Antibody variants against Escherichia coli SgcB

Our target was SgcB, a putative phosphotransferase enzyme IIB component from Escherichia coli. The site comprised a loop and the helix following it, flanked by a strand and a largely nonpolar helical patch.

Target sequence: MKKILVACGTGMSTSTMIAHKLQEFLTEQGISATTAQCCLNEIPLNCNGMDLIVTSMRTNSDYGIPTLNGAALLTGINDDALKQQIKALLTQ

Starting antibody Fv: VH: QVQLVQSGAEVKKPGSSVKVSCKASGYTSTNYVDHWVRQAPGQGLEWMGIILVRYGVTYYNQRFKGRVTITADESTSTAYMELSSLRSEDTAVYYCARWDEDDPDPQYWGQGTLVTVSS VL: DIVMTQTPLSLSVTPGQPASISCRSSQSLQIVPGTNALHWYLQKPGQSPQLLIYKASNRASGVPDRFSGSGSGTDFTLKISRVEAEDVGVYYCMQALGLPFTFGQGTKLEIK

A model of the two together, with the target as the first chain:
């Protein structure tokens, strides 16, 4: 079971929307995963044991875990590359 | 000081549509969300949907599927909610609410708009 | 949809006495350990709702410290240590873990 941390500024509406879109995609791909949510500044406290971090915006921080900007997944615009990265990271 | 001012009360016939506006003044953030919530007379709060204004992305409560459209005009800091195919059970006060996705506090609520659907 | 159940639906309190309102969800609202997507609102008579508590235990700006929130997972509590006349209204919990977001039925607080 893969574990994904979804992070936005407050860990509220936007992270819930990203987590929703992410789960739809993973279900379509047959990938089993759980999601957690937090604010951006809480990622260091919550990232241990996570396989992937998906954020609402670009970050410059290195958490030691693959980190992707999820904005394209949220909008559905030009999201093919992002979806392939997510799939690759979650199936290795 | 931030205010959300909604358009005035409306009386509508069944089968028609209503579009409620919600204009913000004094609000400067660009990373915000607008929620729409309604309250039938004597009843509780019902969440209708959301727009993530930065991304132009909406999500609607499926119980309203096909009848609710939420839009925003960033240049006027105005959000809109349109409810179509009105029924008598859509009689309610409709609220807009806004908060910053980078700071959940404070939240701002409009004064409410009464929509009465009667034949 | 995540169902939110409040108890009691109504309560009447002597000024200066404590009040406690329960909110239970049909599934866990924990987003990470220690953080839950549960918010409390007050709607005073004739007014729009206002945020009291966000993420189960954080007081919103301007909310008196006699209000506190606690709980995790599926069980949450809003407490008012000493009820004042201005606290009259309907209290709602709301979950923001899953779409659609949902409210509890509301708890009407009155002064005896």
């Amino acid at each position: 079971m893969k574990k994904i941390l979804v992070a936005c500024g407050t860990g509220m509406s936007t992270s819930t929307m990203i987590a929703h879109k992410l789960q739809e995609f993973l279900t379509e791909q047959g990938i089993s995963a759980t999601t957690a949510q937090c604010c951006l500044n809480e990622i260091p406290l919550n990232c241990n044991g996570m396989d992937l971090i998906v954020t609402s915006m670009r970050t410059n921080s290195d958490y030691g875990i693959p980190t992707l900007n999820g904005a394209a997944l949220l909008t559905g615009i030009n999201d093919d590359a992002l979806k392939q990265q997510i799939k690759a990271l979650l199936t290795q | 000081q931030v205010q959300l001012v909604q358009s005035g009360a409306e009386v509508k016939k069944p089968g028609s549509s209503v579009k409620v506006s919600c204009k913000a003044s004094g609000y400067t953030s660009t990373n915000y969300v607008d929620h729409w919530v309604r309250q039938a007379p004597g009843q509780g709060l019902e969440w209708m949907g959301i727009i993530l204004v930065r991304y132009g992305v909406t999500y609607y409560n499926q119980r309203f599927k096909g009848r609710v459209t939420i839009t925003a005009d960033e240049s006027t800091s105005t959000a809109y909610m349109e409810l179509s195919s009105l029924r008598s059970e859509d009689t309610a006060v409709y609220y807009c609410a806004r908060w910053d996705e980078d700071d959940p506090d404070p939240q701002y609520w409009g004064q409410g708009t009464l929509v009465t659907v009667s034949s | 949809d995540i169902v939110m159940t409040q108890t009691p639906l109504s309560l009447s309190v002597t000024p200066g006495q404590p009040a406690s309102i329960s909110c239970r969800s049909s599934q866990s609202l924990q987003i990470v350990p220690g953080t839950n997507a549960l918010h409390w609102y007050l709607q005073k008579p004739g007014q729009s709702p206002q945020l009291l508590i966000y993420k189960a235990s954080n007081r919103a700006s301007g909310v008196p410290d006699r209000f506190s929130g606690s709980g995790s997972g599926t069980d949450f509590t809003l407490k008012i240590s000493r009820v004042e006349a201005e606290d009259v209204g309907v209290y709602y919990c709301m979950q923001a873990l899953g779409l659609p977001f949902t409210f509890g039925q509301g708890t009407k607080l009155e002064i005896k």

All structures here were predicted, and the binding outcomes were computed from their interfaces, not measured. Numbering runs sequentially along each chain, and each mutant was compared with the parent sequence, the best design up to that point.

The first mutant changed heavy-chain T to F at position 58 and D to H at position 103. The old residues only grazed target M17 and T10, respectively. Under these swaps, predicted affinity did not move appreciably, and the parent sequence stayed. The replacements were just as peripheral, which probably explained the tolerance.

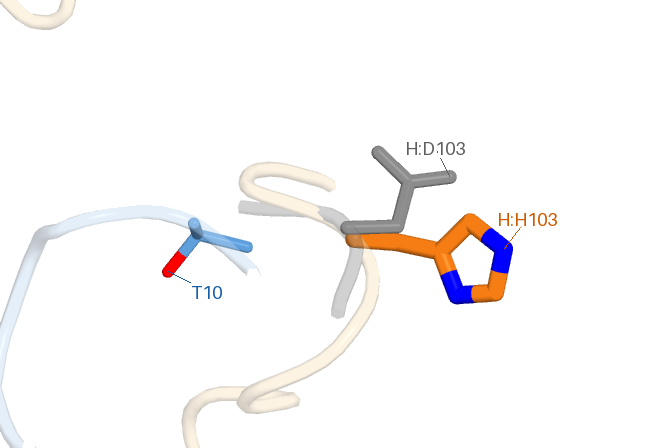
Heavy-chain D to H at position 103 beside target T10, with the old side chain gray, the new one orange and the target blue. The close-ups each come from a single predicted structure, whose polar contacts are dashed; the text follows the consensus of the predictions, so the two can differ.

Next came light-chain V to S at position 32 and L to D at position 97. The valine had rested against target N46, while the leucine brushed target T16 and Q37. With both in place, predicted binding was weaker than for the parent sequence. The serine hydrogen-bonded to the backbone of target Q37 but gave up the packing. That loss, or the new negative charge at the rim, may have been the cost.

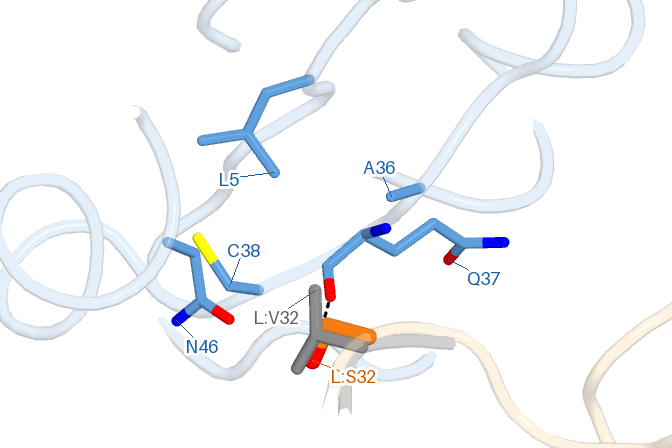
Light-chain V to S at position 32 near target Q37, C38 and N46.

Another mutant paired heavy-chain H to F at position 35 with P to T at position 104. The histidine had skimmed target S13, and the proline had packed against target T10. Next to the parent sequence, this variant probably bound worse in the prediction. The phenylalanine found no steady contact, the threonine hardly reached target T10, and light-chain K55 lost its hydrogen bond to that residue's backbone.

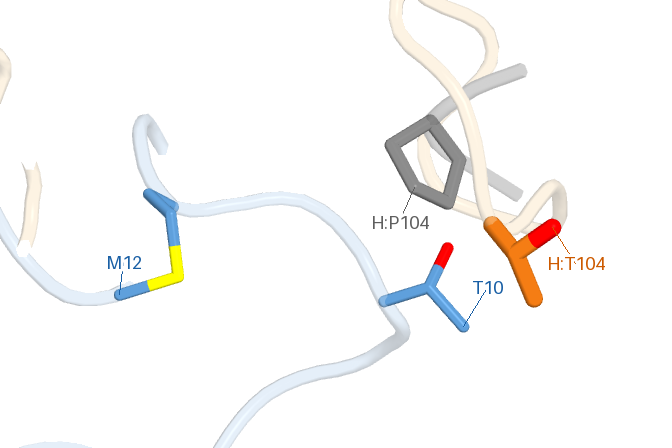
Heavy-chain P to T at position 104 near target T10 and M12.

Heavy-chain P to T at position 104 then appeared alone, again replacing the ring against target T10. Under this swap, modelled affinity stayed about level, and the proline was retained. The threonine made no lasting contact, so the proline's packing seemed dispensable. The previous mutant's likely decline thus pointed to the phenylalanine, alone or in combination.

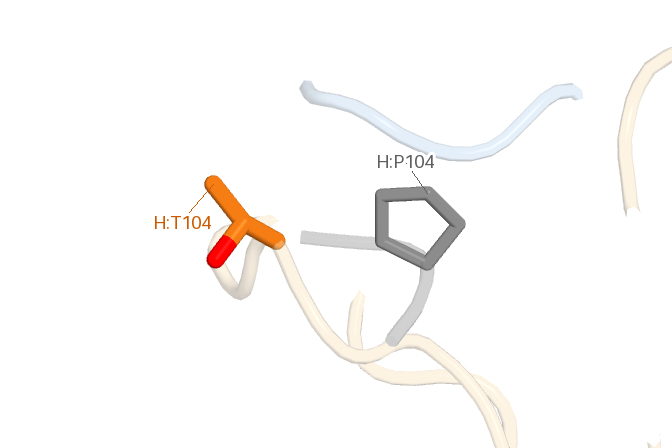
Heavy-chain P to T at position 104, with the old binder laid onto the new pose and no target residue close enough to draw.

The following swaps were heavy-chain N to Y at position 31 and Y to N at position 59. The original asparagine had no steady partner, whereas the original tyrosine lay against target M17 and H20. With these in place, computed binding was weaker than for the parent sequence. Heavy-chain Y31 remained out of contact, and heavy-chain N59 kept target M17 but lost H20. A short amide plausibly could not cover the helix as the ring had, although neither swap was tested alone.

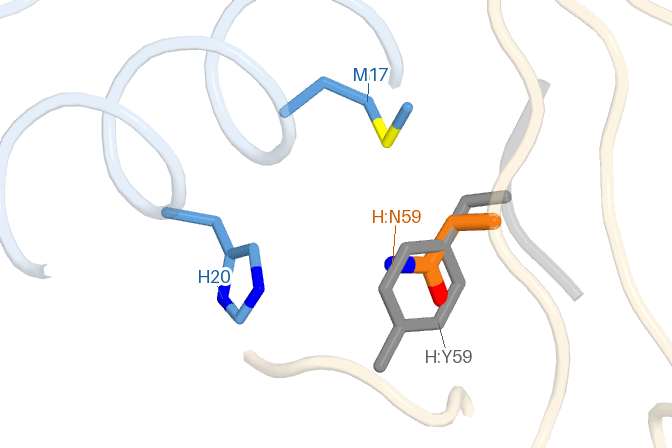
Heavy-chain Y to N at position 59 near target M17 and H20.

A light-chain mutant combined I to W at position 31, V to Y at position 32 and F to S at position 101. The old side chains had packed against target Q37, N46 and T16, respectively. Next to the parent sequence, this variant was predicted to bind worse. The tryptophan spread across target M12 and Q37 through C39, and the tyrosine hydrogen-bonded to target E42, but the serine lost touch with the target. The heavy chain also lost hydrogen bonds to the backbones of target T10 and S56, so local gains may have come at the expense of the overall fit.

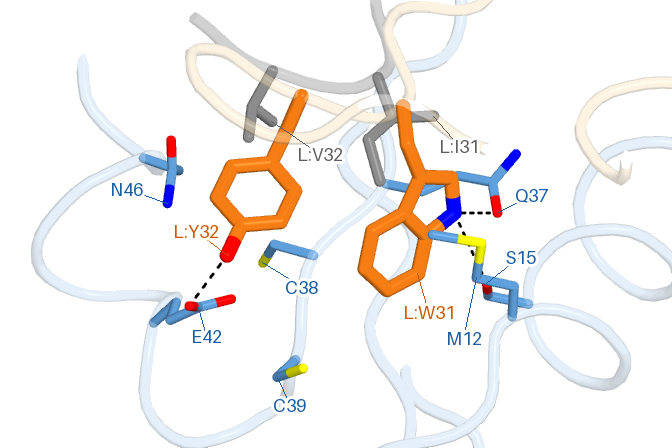
Light-chain I to W at position 31 and V to Y at position 32 among target M12, Q37, C38, C39 and E42.

Then came heavy-chain D to S at position 105 and P to L at position 106, with light-chain G to E at position 98. Of the old residues, only the glycine even grazed the target, at T16. Under these swaps, expected affinity was essentially unchanged, and none was kept. The new residues engaged no further, suggesting that these positions lay outside the core of the interface.

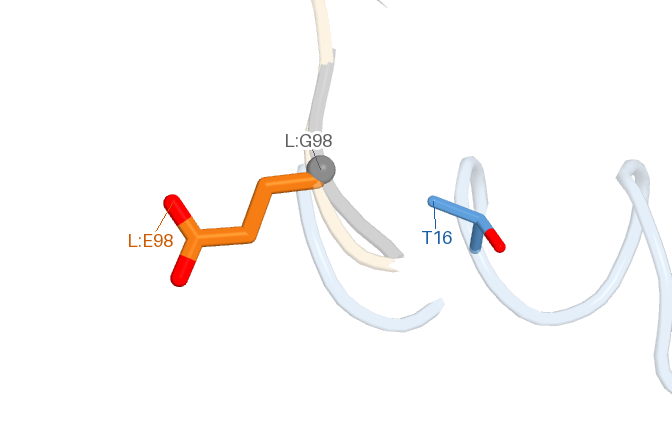
Light-chain G to E at position 98 near target T16.

Heavy-chain E to Q at position 101 altered a residue that hydrogen-bonded to the side chain and backbone of target T14, and paired backbone to backbone with target T10. With glutamine in place, predicted binding was weaker than for the parent sequence. Its contacts shifted to target M12, S13 and T16. A carboxylate can accept hydrogen bonds from the exposed backbone amides at the start of a helix, and the neutral replacement probably suited that spot less well.

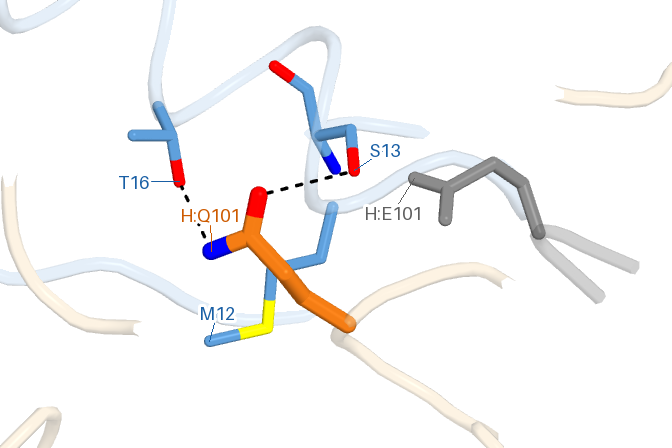
Heavy-chain E to Q at position 101 near target M12, S13 and T16, with the old binder laid onto the new pose.

Light-chain P to H at position 33 replaced a residue in glancing contact with target N46. Next to the parent sequence, this variant was modelled to bind about equally well, and it was not carried forward. The histidine had no steady partner, consistent with a position that contributed little.

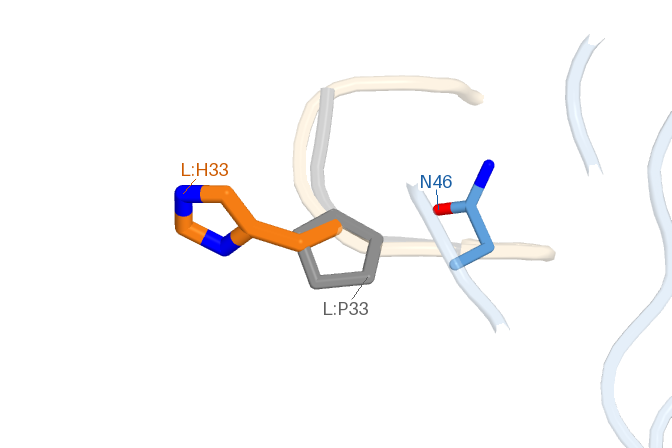
Light-chain P to H at position 33 near target N46.

Heavy-chain V to S at position 57 replaced a side chain lying against target L74 and T75. Under this swap, predicted affinity moved upward, and the mutant became the parent sequence. The serine still touched target L74 and now hydrogen-bonded to its backbone, while heavy-chain Y55 reached target A71. A smaller residue may have let the loop settle better, with possible help from the hydroxyl.

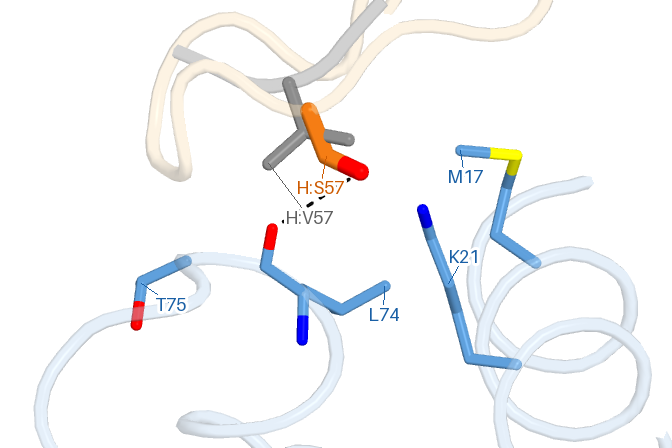
Heavy-chain V to S at position 57 near target M17, K21, L74 and T75.

On that background came heavy-chain S to A at position 57 and light-chain I to L at position 31. The old residues had packed against and hydrogen-bonded to target L74 and Q37, respectively. With both swaps in place, computed binding was stronger than for the parent sequence, and both were kept. The alanine retained the packing without the hydrogen bond, the leucine reproduced the isoleucine's contacts, and heavy-chain W99 met target M12. These contacts did not reveal which swap helped, but the serine's hydroxyl appeared nonessential.

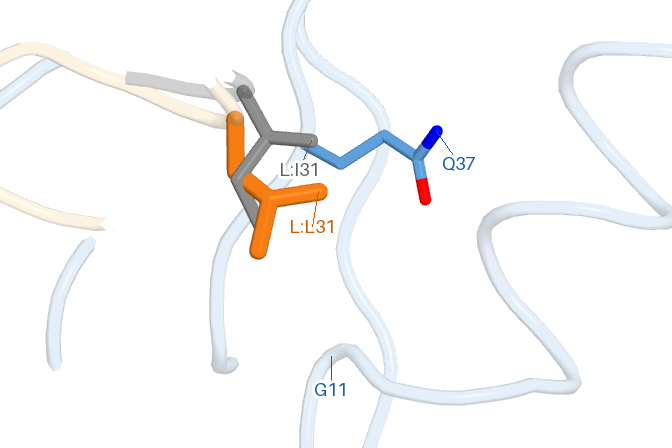
Light-chain I to L at position 31 near target G11 and Q37.

Heavy-chain P to A at position 104 revisited the proline resting on target T10. Next to the parent sequence, this variant was expected to bind about equally well, so the proline stayed. The alanine kept that contact, again suggesting that the ring itself was not required.

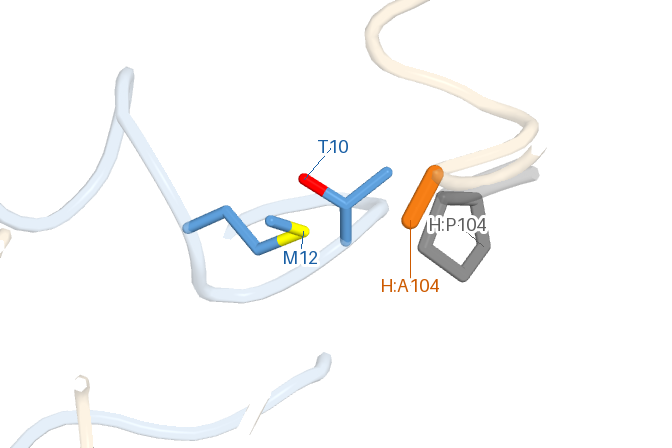
Heavy-chain P to A at position 104 near target T10 and M12.

Heavy-chain Y to H at position 55 changed a residue that covered target A71, L74 and T75 and hydrogen-bonded to the backbone of target S56. Under this swap, predicted affinity moved sharply downward. The histidine kept only target L74, and contacts around target T10 rearranged. Its shorter, more polar ring probably could not both cover the nonpolar patch and reach the backbone beyond.

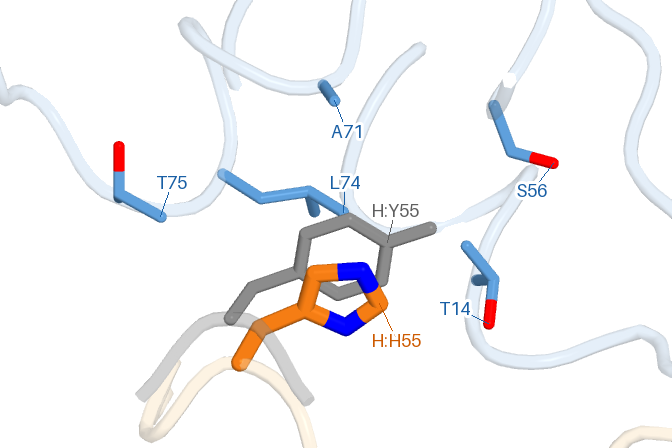
Heavy-chain Y to H at position 55 among target T14, S56, A71, L74 and T75.

Another mutant joined heavy-chain V to S at position 33 and A to S at position 57 with light-chain L to K at position 97. The valine had packed against target S13 and the alanine against target L74, while the leucine skimmed target T16 and Q37. With these in place, predicted binding was stronger than for the parent sequence, and all were kept. Heavy-chain S57 regained its hydrogen bond to the backbone of target L74, while the lysine stayed peripheral. Heavy-chain S33 only grazed target S13, perhaps making room for the hydrogen bond that heavy-chain E101 now formed there. No single swap could be credited.

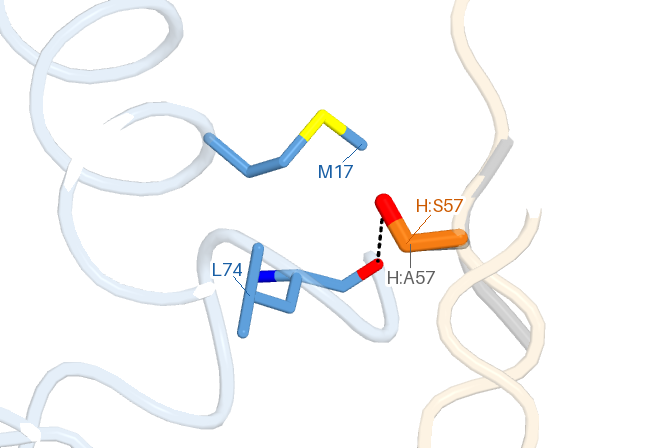
Heavy-chain A to S at position 57 near target M17 and L74.

That mutant was the best overall, with a confidently modelled interface and far better predicted binding than the start. It differed from the start in carrying heavy-chain S33 and S57 and light-chain L31 and K97.

Final sequence: VH: QVQLVQSGAEVKKPGSSVKVSCKASGYTSTNYSDHWVRQAPGQGLEWMGIILVRYGSTYYNQRFKGRVTITADESTSTAYMELSSLRSEDTAVYYCARWDEDDPDPQYWGQGTLVTVSS VL: DIVMTQTPLSLSVTPGQPASISCRSSQSLQLVPGTNALHWYLQKPGQSPQLLIYKASNRASGVPDRFSGSGSGTDFTLKISRVEAEDVGVYYCMQAKGLPFTFGQGTKLEIK

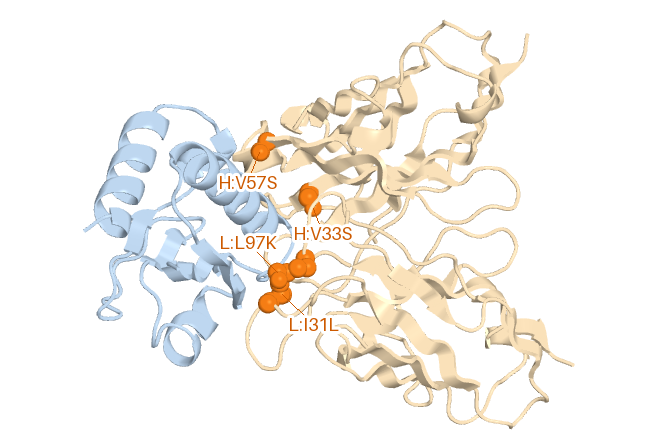
The whole final complex, with the target pale blue, the binder pale orange and side chains that differ from the start as orange spheres.

So what did this target want? The predictions most clearly favored tyrosine at heavy-chain 55, spanning the patch around target L74, and glutamate at heavy-chain 101, accepting hydrogen bonds near target T14. They also favored a small residue, serine or alanine, at heavy-chain 57. Less direct evidence supported an aromatic ring at heavy-chain 59 over target M17 and H20, medium-sized aliphatic residues at light-chain 31 and 32 along the target's strand, and phenylalanine at light-chain 101 against target T16. Heavy-chain 104 and several rim positions tolerated change.

The predictions argued against histidine at heavy-chain 55 and glutamine at heavy-chain 101. More tentatively, they disfavored phenylalanine at heavy-chain 35 and bulky aromatics at light-chain 31 and 32, whose added contacts did not make up for losses elsewhere.